Side-chain substitutions in a nanobody modelled against a Fagaceae RNase H type-1 domain

The site considered here, on an RNase H type-1 domain-containing protein from Fagaceae, mixes exposed aliphatic side chains with carboxylates across helix, strand and loop. A binder must therefore cover nonpolar surface without leaving nearby charged and polar groups stripped of water and unpaired. No measurements enter this document; all structures and effects are predictions.

Target sequence: MKQDIIYPPVKWTPPPKPVYKANFDAALFEHVGLAGLGVVLRDSGGNVIAALSEKIKLPQTVELAEALAARRAVIFAAELSIFKVMVEGDCLRVIQALNGQGSCLTMFGHVVEETRRLGSCLELCSFHHVKREGNKLAHSLARRAVLSANVDVWVEELPEDLDAVFQGDFAM

Starting nanobody (VHH) sequence: EVQLVESGGGLVQAGESLRLSCAASGSISKYLAVGWYRQPPGKQREGVAAILKRGRTNYAESVKGRFAISKANAKNTVYLQMNSLRPEDTAVYYCKVLGIGEIYWGQGTQVTVSS

In silico complex, binder last:
């Protein structure tokens, strides 16, 4: 029987063919007034299609930073002509807002509404919550962003310092 | 900065083929992705096809099996072979290149498919 409470996945799992999975996260660097956005796109075999680390000015709240990361994930998929994507992150409030209906009246609501609109232009775009343990690569990319000039992008590769994190998703 | 010039558009009957070309003013081999978008009458611009830097191709479901994207790095040119054209393929077709932190668009070429 179905549980009354649905728990998010504990570890990262690949998407079903022919769908891609975009994981997103944000990291705050309040002492320097910055935040980092991390996004990684992987196919059904767990292969990295593309990844980015983007440094931005510090948003007002952590939820706004996470919503901006979600928007960046949808934009990134569209930029790469990836039309079927599952978008996954570890900020429950943002994922719940993205899956809600109608106007979102939170401090991050305008970003959520834009993200829904951008996703509707794809053939499939769904939003899913995952615990941090299943979002490690996106988290590492977000934290890494403080080192970038503005944005770093990798296509069909990752920065070498993230190889162990990537392999960890398979060992689980 | 790269400049992109599309060509090969025109008026054709349903079932016919066209080949679009996009000539770039500089090297395209270094960009993360190159591809084609289209804007049908009264609709927003939508993705059609792309080639990633290492050769993986992506297609919109509506064109899969009918359209083929390719590139010739030595000629700095991207192609879109469009077979079995349908009236719903009518649109302005745009070439796009994606770089790190930058996007370049062509001016577009009109494709019109009559029944």
């Amino acid at each position: 029987m179905k549980q009354d409470i649905i728990y998010p996945p504990v570890k990262w799992t690949p998407p079903p063919k022919p769908v891609y999975k975009a994981n997103f996260d944000a990291a705050l660097f309040e002492h320097v007034g910055l935040a980092g956005l991390g996004v990684v796109l992987r196919d059904s075999g767990g292969n990295v299609i593309a990844a980015l680390s983007e440094k931005i000015k510090l948003p007002q709240t952590v939820e706004l930073a996470e919503a901006l990361a979600a928007r960046r994930a949808v934009i990134f998929a569209a930029e790469l002509s990836i039309f079927k994507v599952m978008v996954e992150g570890d900020c429950l409030r943002v994922i719940q807002a993205l899956n809600g209906q109608g106007s979102c009246l939170t401090m991050f609501g305008h970003v959520v509404e834009e993200t829904r609109r951008l996703g509707s232009c794809l053939e499939l775009c769904s939003f899913h919550h995952v615990k941090r343990e299943g979002n490690k690569l996106a988290h590492s990319l977000a934290r890494r962003a403080v080192l970038s000039a503005n944005v770093d992008v990798w296509v069909e590769e990752l920065p070498e310092d993230l190889d162990a994190v990537f392999q960890g998703d398979f060992a689980m | 900065e790269v400049q992109l010039v599309e060509s090969g558009g025109g008026l054709v009957q349903a079932g016919e083929s066209l080949r679009l070309s996009c000539a770039a003013s500089g090297s395209i081999s270094k960009y993360l992705a190159v591809g084609w978008y289209r804007q049908p009458p009264g609709k927003q611009r939508e993705g059609v096809a792309a080639i990633l830097k290492r050769g993986r191709t992506n297609y919109a479901e509506s064109v899969k099996g009918r359209f083929a994207i390719s590139k010739a790095n030595a000629k700095n040119t991207v192609y879109l072979q469009m077979n079995s054209l349908r009236p719903e393929d009518t649109a302005v077709y745009y070439c796009k290149v994606l770089g790190i932190g930058e996007i370049y668009w062509g001016q577009g070429t009109q494709v019109t498919v009559s029944s």

Residues are numbered sequentially along each chain, not by an antibody scheme. All substitutions were in the nanobody, and each variant was compared with the parent sequence, meaning the best design up to that point.

(1) Ala33 in CDR1 was changed to Thr and Gly101 in CDR3 to Ala. The original residues grazed target Leu80 and Val151, respectively. The pair was expected to leave the strength of the complex about unchanged and was not retained. Thr33 rested more fully against Leu80, whereas Ala101 had no consistent partner; the added contact brought no evident net benefit.

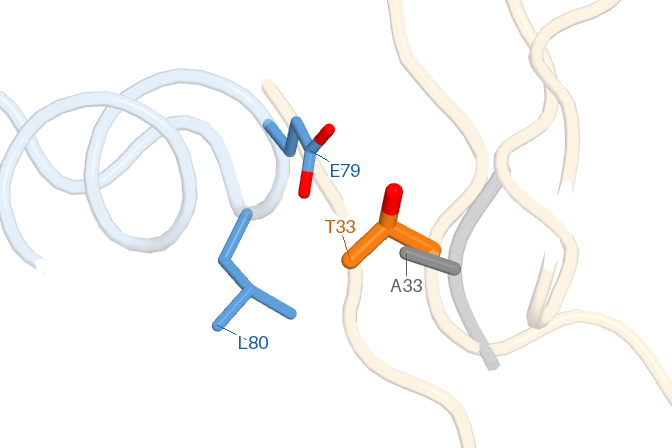
Ala33 to Thr beside target Glu79 and Leu80, with the old side chain gray, the new one orange and target residues blue, as in all close-ups. Dashes in these pictures mark polar contacts in a single prediction; only those that persist from model to model count as bonds in the text.

(2) Leu32 in CDR1 was changed to Arg and Tyr59 in CDR2 to Thr. Leu32 lay against target Val153 and Val155, while Tyr59 only brushed target Phe83. The variant was predicted to bind far less tightly than the parent sequence and could not be placed reliably on the target. A charged group would suit the valines poorly, although Thr59 may also have contributed.

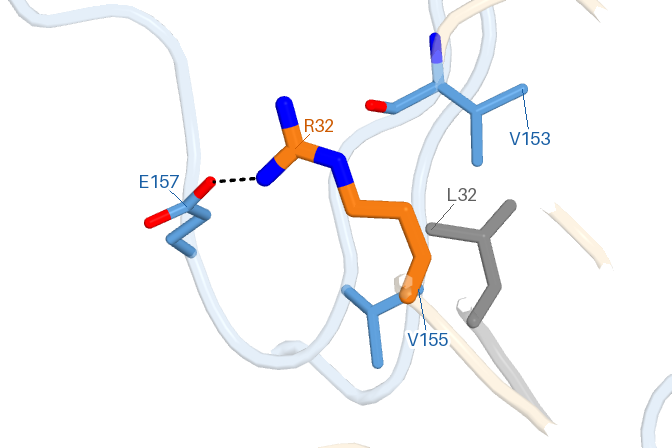
Leu32 to Arg, with target Val153, Val155 and Glu157.

(3) Leu52 in CDR2, which spanned target Leu80 and Val155, was changed to Ser. Predicted binding was greatly weakened, and no dependable binding geometry emerged. The small, polar serine probably could not fill the hydrophobic space between the target's helix and strand.

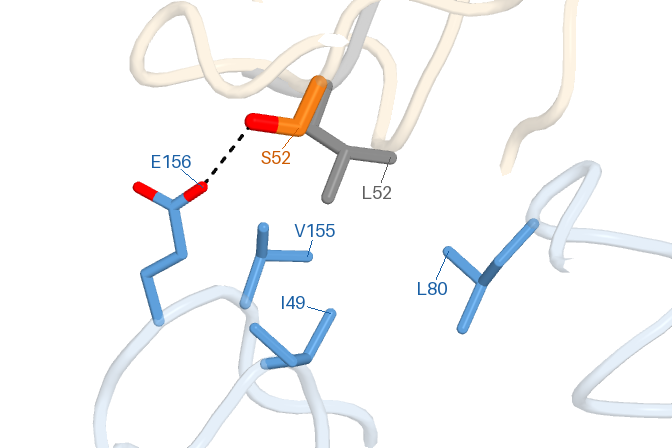
Leu52 to Ser, with target Ile49, Leu80, Val155 and Glu156.

(4) In CDR2, Arg54 was changed to Pro and Asn58 to Asp. Arg54 contacted target Glu156 and formed a salt bridge with Glu157; Asn58 hydrogen-bonded to the backbone of target Leu80 and touched Ser81. Here the substitutions sharply lowered computed binding, leaving the arrangement of the complex uncertain. Removing a cation and adding an anion plausibly disfavored this acidic site, and proline may have distorted the loop, but these effects were not separated.

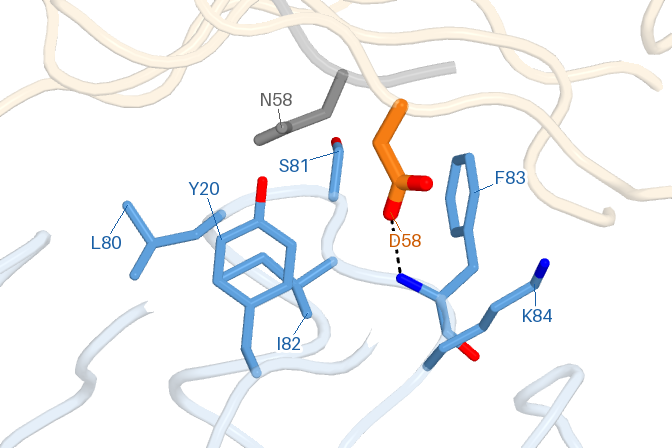
Asn58 to Asp, with target Tyr20 and Leu80 through Lys84.

(5) Leu32, the partner of target Val153 and Val155, was changed to Asp. In silico, affinity declined relative to the parent sequence, and the variant had no well-defined placement. This single substitution suggested that the valines need a nonpolar neighbor, since they offer nothing to compensate for dehydrating a carboxylate.

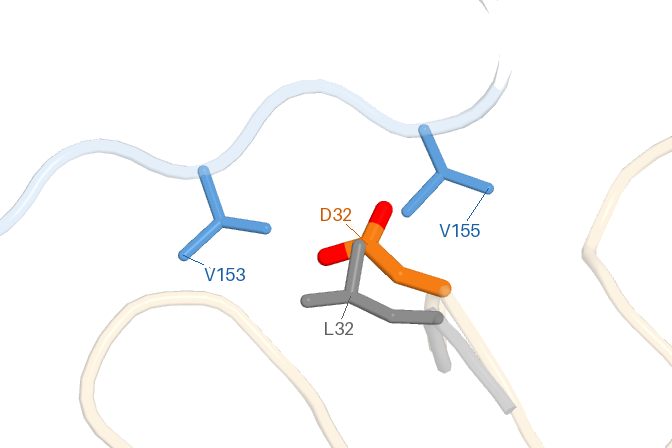
Leu32 to Asp, with target Val153 and Val155.

(6) Ala33 was changed to Ser and Lys96 in CDR3 to Arg. Ala33 lightly touched target Leu80, and Lys96 hydrogen-bonded to the backbone of target Glu79. Together they strengthened the predicted association, and the variant became the parent sequence. Ser33 skimmed Glu79 and Leu80, while Arg96 kept the backbone bond. Guanidinium may suit carbonyls at a helix end, but such similar contacts did not explain the gain or assign it to either substitution.

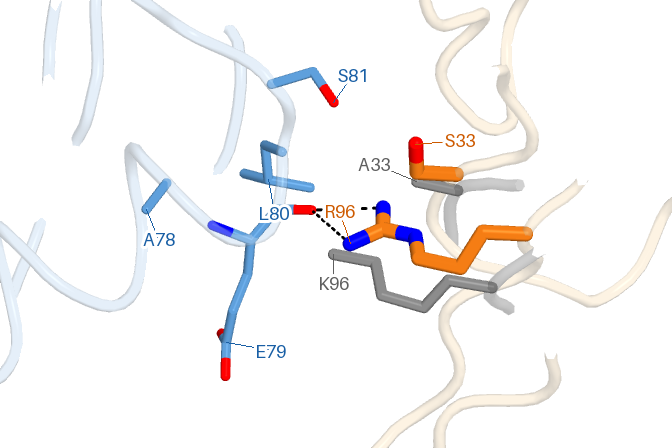
Lys96 to Arg and Ala33 to Ser, with target Ala78, Glu79, Leu80 and Ser81.

(7) Arg54 was changed to His and Asn58 to Tyr. In the parent, Arg54 engaged the target's Val155 backbone, Glu156 and Glu157, while Asn58 hydrogen-bonded to target Tyr20 and the Leu80 backbone and touched Ser81. The pair was expected to weaken the complex severely, and no trustworthy model resulted. Histidine, being mostly neutral, would replace the salt bridge poorly, and tyrosine may have been too bulky; either could account for the loss.

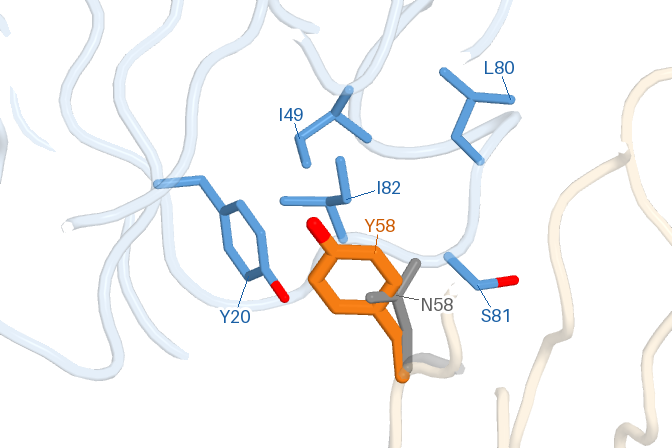
Asn58 to Tyr, with the variant laid onto the earlier design's pose, beside target Tyr20, Ile49, Leu80, Ser81 and Ile82.

(8) Ala50 in CDR2, in marginal contact with target Leu80 and Ser81, was changed to Glu. The variant was predicted to bind much less tightly than the parent sequence and lacked a credible orientation. Alanine's slight contact may have concealed a confined space, unsuited to a longer, charged side chain.

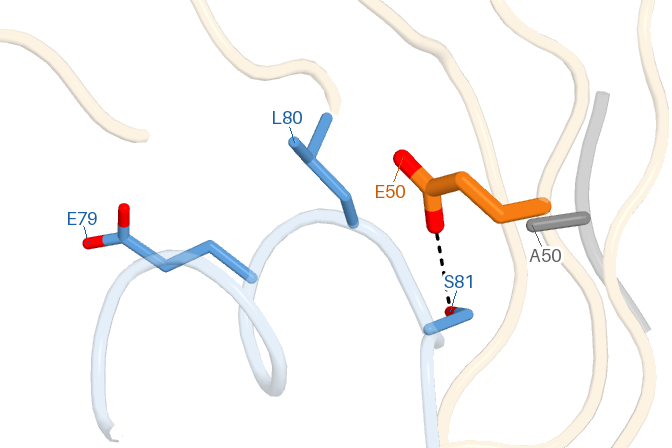
Ala50 to Glu, with target Glu79, Leu80 and Ser81.

(9) Arg56 in CDR2, which formed a salt bridge with target Asp43 and lay against Ile49, was changed to Lys. Computed binding was far weaker, and the complex could not be modelled with confidence. Positive charge alone was apparently insufficient: the reach and flat, multiple-donor head of arginine probably mattered beside Asp43.

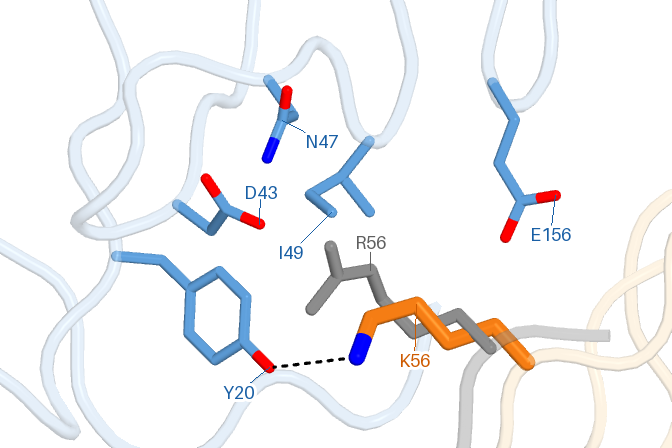
Arg56 to Lys, with target Tyr20, Asp43, Asn47, Ile49 and Glu156.

(10) Leu32 was changed to Asn and Arg54 to Phe. The leucine covered target Val153 and Val155, and the arginine engaged the Val155 backbone, Glu156 and Glu157. Here the substitutions greatly lowered predicted binding, with no reliable placement. A polar group by the valines and a nonpolar ring by the glutamates would both be mismatched, although their individual costs were unresolved.

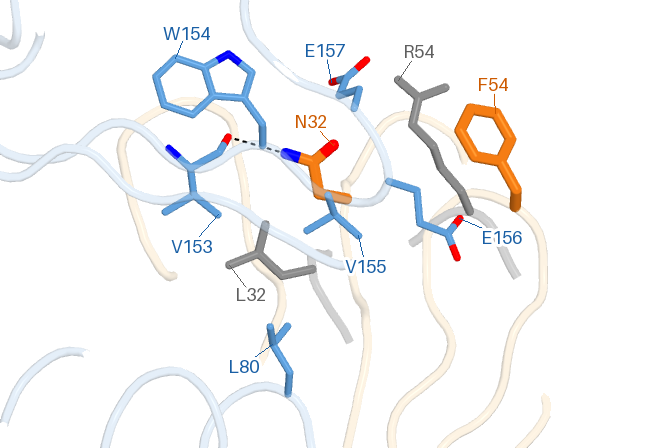
Arg54 to Phe and Leu32 to Asn, with target Leu80 and Val153 through Glu157.

(11) Leu52 was changed to Gln and Leu98 in CDR3 to Ile. These leucines rested on target Leu80 and Glu79, respectively. In silico, affinity fell steeply, and the binding geometry was undetermined. The earlier Ser52 result made polarity at position 52 the likelier cause, though an effect of Ile98 could not be excluded.

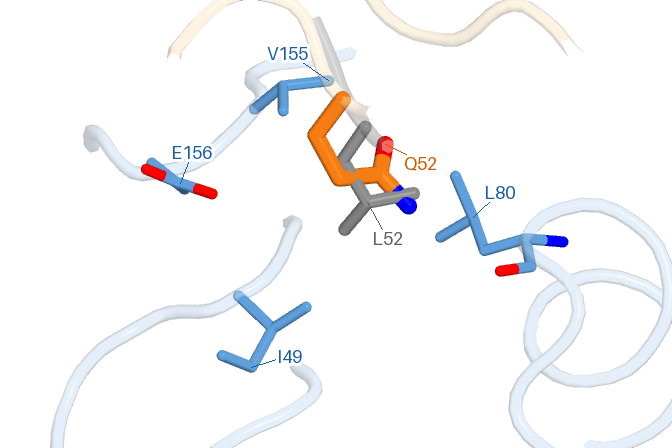
Leu52 to Gln, with target Ile49, Leu80, Val155 and Glu156.

(12) Asn58 was changed to Gly and Leu98 to Tyr. Asn58 engaged target Tyr20, Leu80 and Ser81, and Leu98 lay against target Glu79. Relative to the parent sequence, the pair greatly weakened the predicted association, and no convincing complex was obtained. Glycine may have left a gap, or tyrosine may have crowded the target helix.

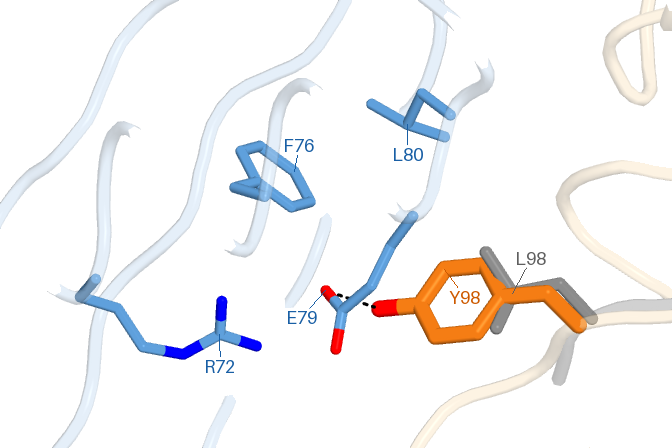
Leu98 to Tyr, with target Arg72, Phe76, Glu79 and Leu80.

(13) Asn58, hydrogen-bonded to target Tyr20 and the Leu80 backbone and touching Ser81, was changed to Ile. This was expected to strengthen the complex, and the variant became the parent sequence. Ile58 gave up those bonds and settled against target Ile82. Binder Tyr37 gained a hydrogen bond to target Ser81, binder Leu52 shifted from target Leu80 to Val155 and Glu156, and binder Glu61 no longer sat near the like-charged target Glu123. Nonpolar contact and this readjustment apparently outweighed the lost bonds.

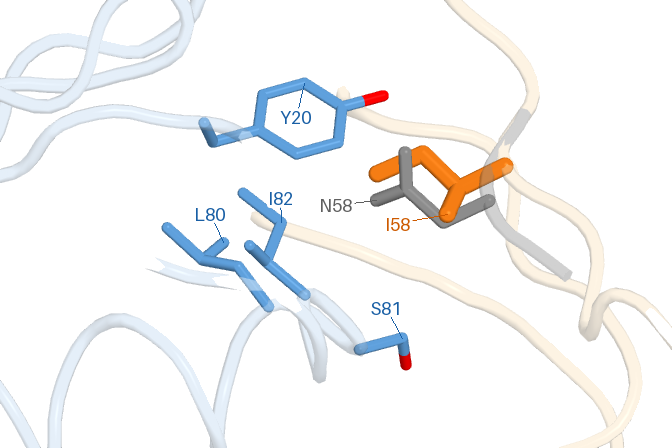
Asn58 to Ile, with target Tyr20, Leu80, Ser81 and Ile82.

(14) Arg54 was changed to Lys and Leu98 to Val. Arg54 lay along target Glu156 and Glu157, with a backbone hydrogen bond to the first and a salt bridge to the second; Leu98 contacted target Glu79. The variant was predicted to bind more tightly and became the parent sequence. Lys54 preserved both polar interactions, and Val98 still met Glu79. Binder Ser33 and Leu52 closed onto target Leu80, and binder Arg96 gained a bond to the target Ala78 backbone, although the Tyr37 bond to Ser81 disappeared. The smaller side chains may have allowed closer seating, but neither was tested alone.

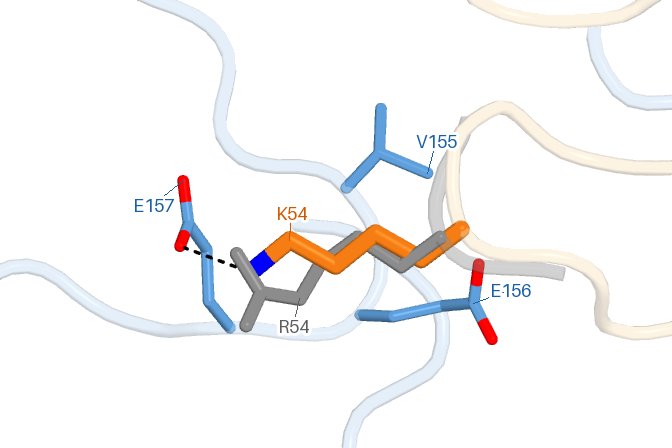
Arg54 to Lys, with target Val155, Glu156 and Glu157.

(15) Arg56 was changed to Glu. The arginine contacted target Asp43 and Glu156, forming a salt bridge with the former and a backbone hydrogen bond with the latter. Predicted binding was greatly weakened. Glu56 kept the backbone bond and touched target Ile49 and Glu156, and binder Tyr37 regained its bond to target Ser81. However, the new carboxylate lay near both acidic residues, so repulsion probably replaced attraction.

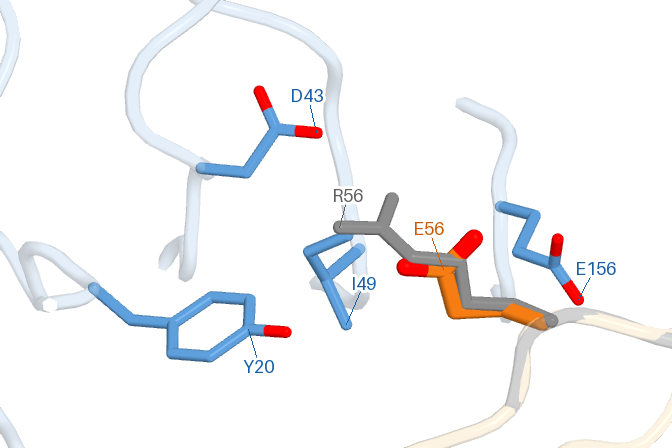
Arg56 to Glu, with target Tyr20, Asp43, Ile49 and Glu156.

(16) Ile100 in CDR3, which rested against target Val153, was changed to His. Here the substitution lowered computed binding. His100 still reached Val153, but binder Ser33 lost its close contact with target Leu80. The more polar, planar ring was probably a poorer match for valine than an aliphatic side chain.

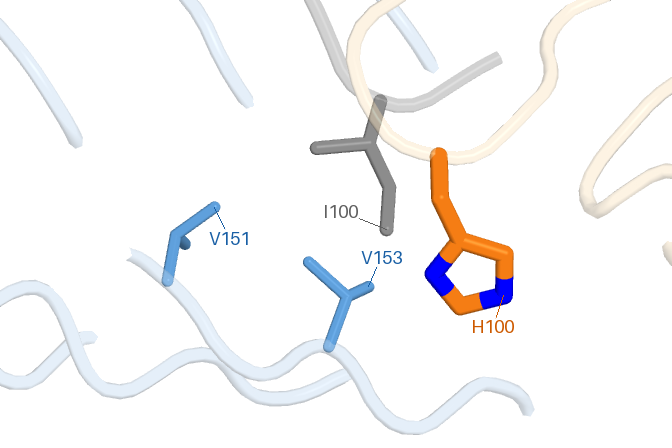
Ile100 to His, with target Val151 and Val153.

(17) Ile100 was changed to His and Gly101 to Leu. Ile100 contacted target Val153, whereas Gly101 had no persistent partner. In silico, affinity declined relative to the parent sequence. His100 lay along target Val151, Asp152 and Val153 and hydrogen-bonded to the Val151 backbone, while Leu101 only grazed Val151. Binder Tyr37 gained a bond to the target Ala78 backbone, but Ser33 again drew away from Leu80. The extra contacts apparently did not compensate for replacing isoleucine.

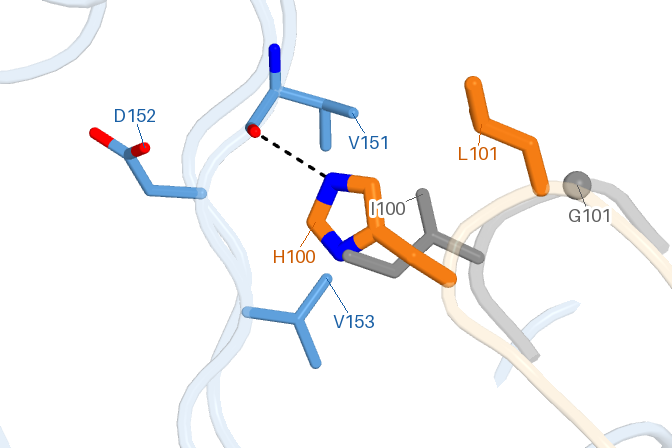
Ile100 to His and Gly101 to Leu, with target Val151, Asp152 and Val153.

The best design overall was variant 14, carrying Ala33 to Ser, Arg54 to Lys, Asn58 to Ile, Lys96 to Arg and Leu98 to Val. Its interface was modelled confidently, and its predicted binding was far better than that of the starting nanobody.

Final sequence: EVQLVESGGGLVQAGESLRLSCAASGSISKYLSVGWYRQPPGKQREGVAAILKKGRTIYAESVKGRFAISKANAKNTVYLQMNSLRPEDTAVYYCRVVGIGEIYWGQGTQVTVSS

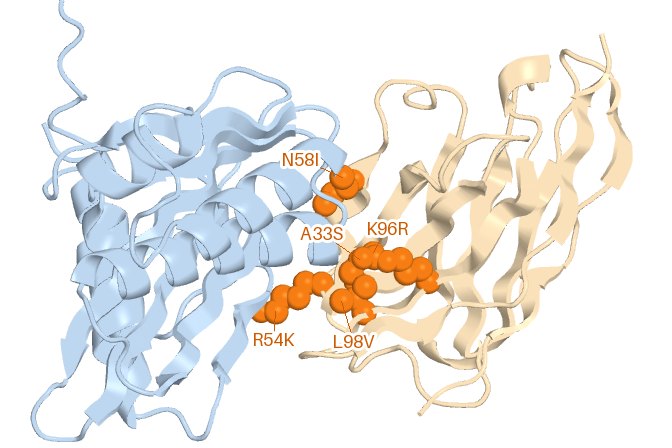
The whole final complex, with the target pale blue, the binder pale orange and side chains that differ from the start as orange spheres.

On the nonpolar surface, the predictions favored aliphatic binder residues: Leu32 against target Val153 and Val155, Leu52 between target Leu80 and Val155, and Ile100 against target Val153. Isoleucine was also preferred to asparagine at binder position 58, although it had no steady contact in the final model.

Near the acidic groups, they favored cations, specifically Arg56 for target Asp43 and lysine or arginine at binder position 54 for target Glu157, supported by backbone hydrogen bonds from CDR2 to target Glu156. Binder Arg96 bonded to target Ser81 and the Ala78 and Glu79 backbone, with the compact Ser33 and Val98 against the same helix, though these three residues were gained only in paired substitutions. Framework Ala60 and Glu61, never varied, met target Phe83 and Lys84.

The predictions argued against polar or charged replacements at binder positions 32, 52 and 100, glutamate in place of Ala50, and either lysine or glutamate in place of Arg56. Overall, they favored a close aliphatic fit flanked by well-placed cations over simply adding contacts.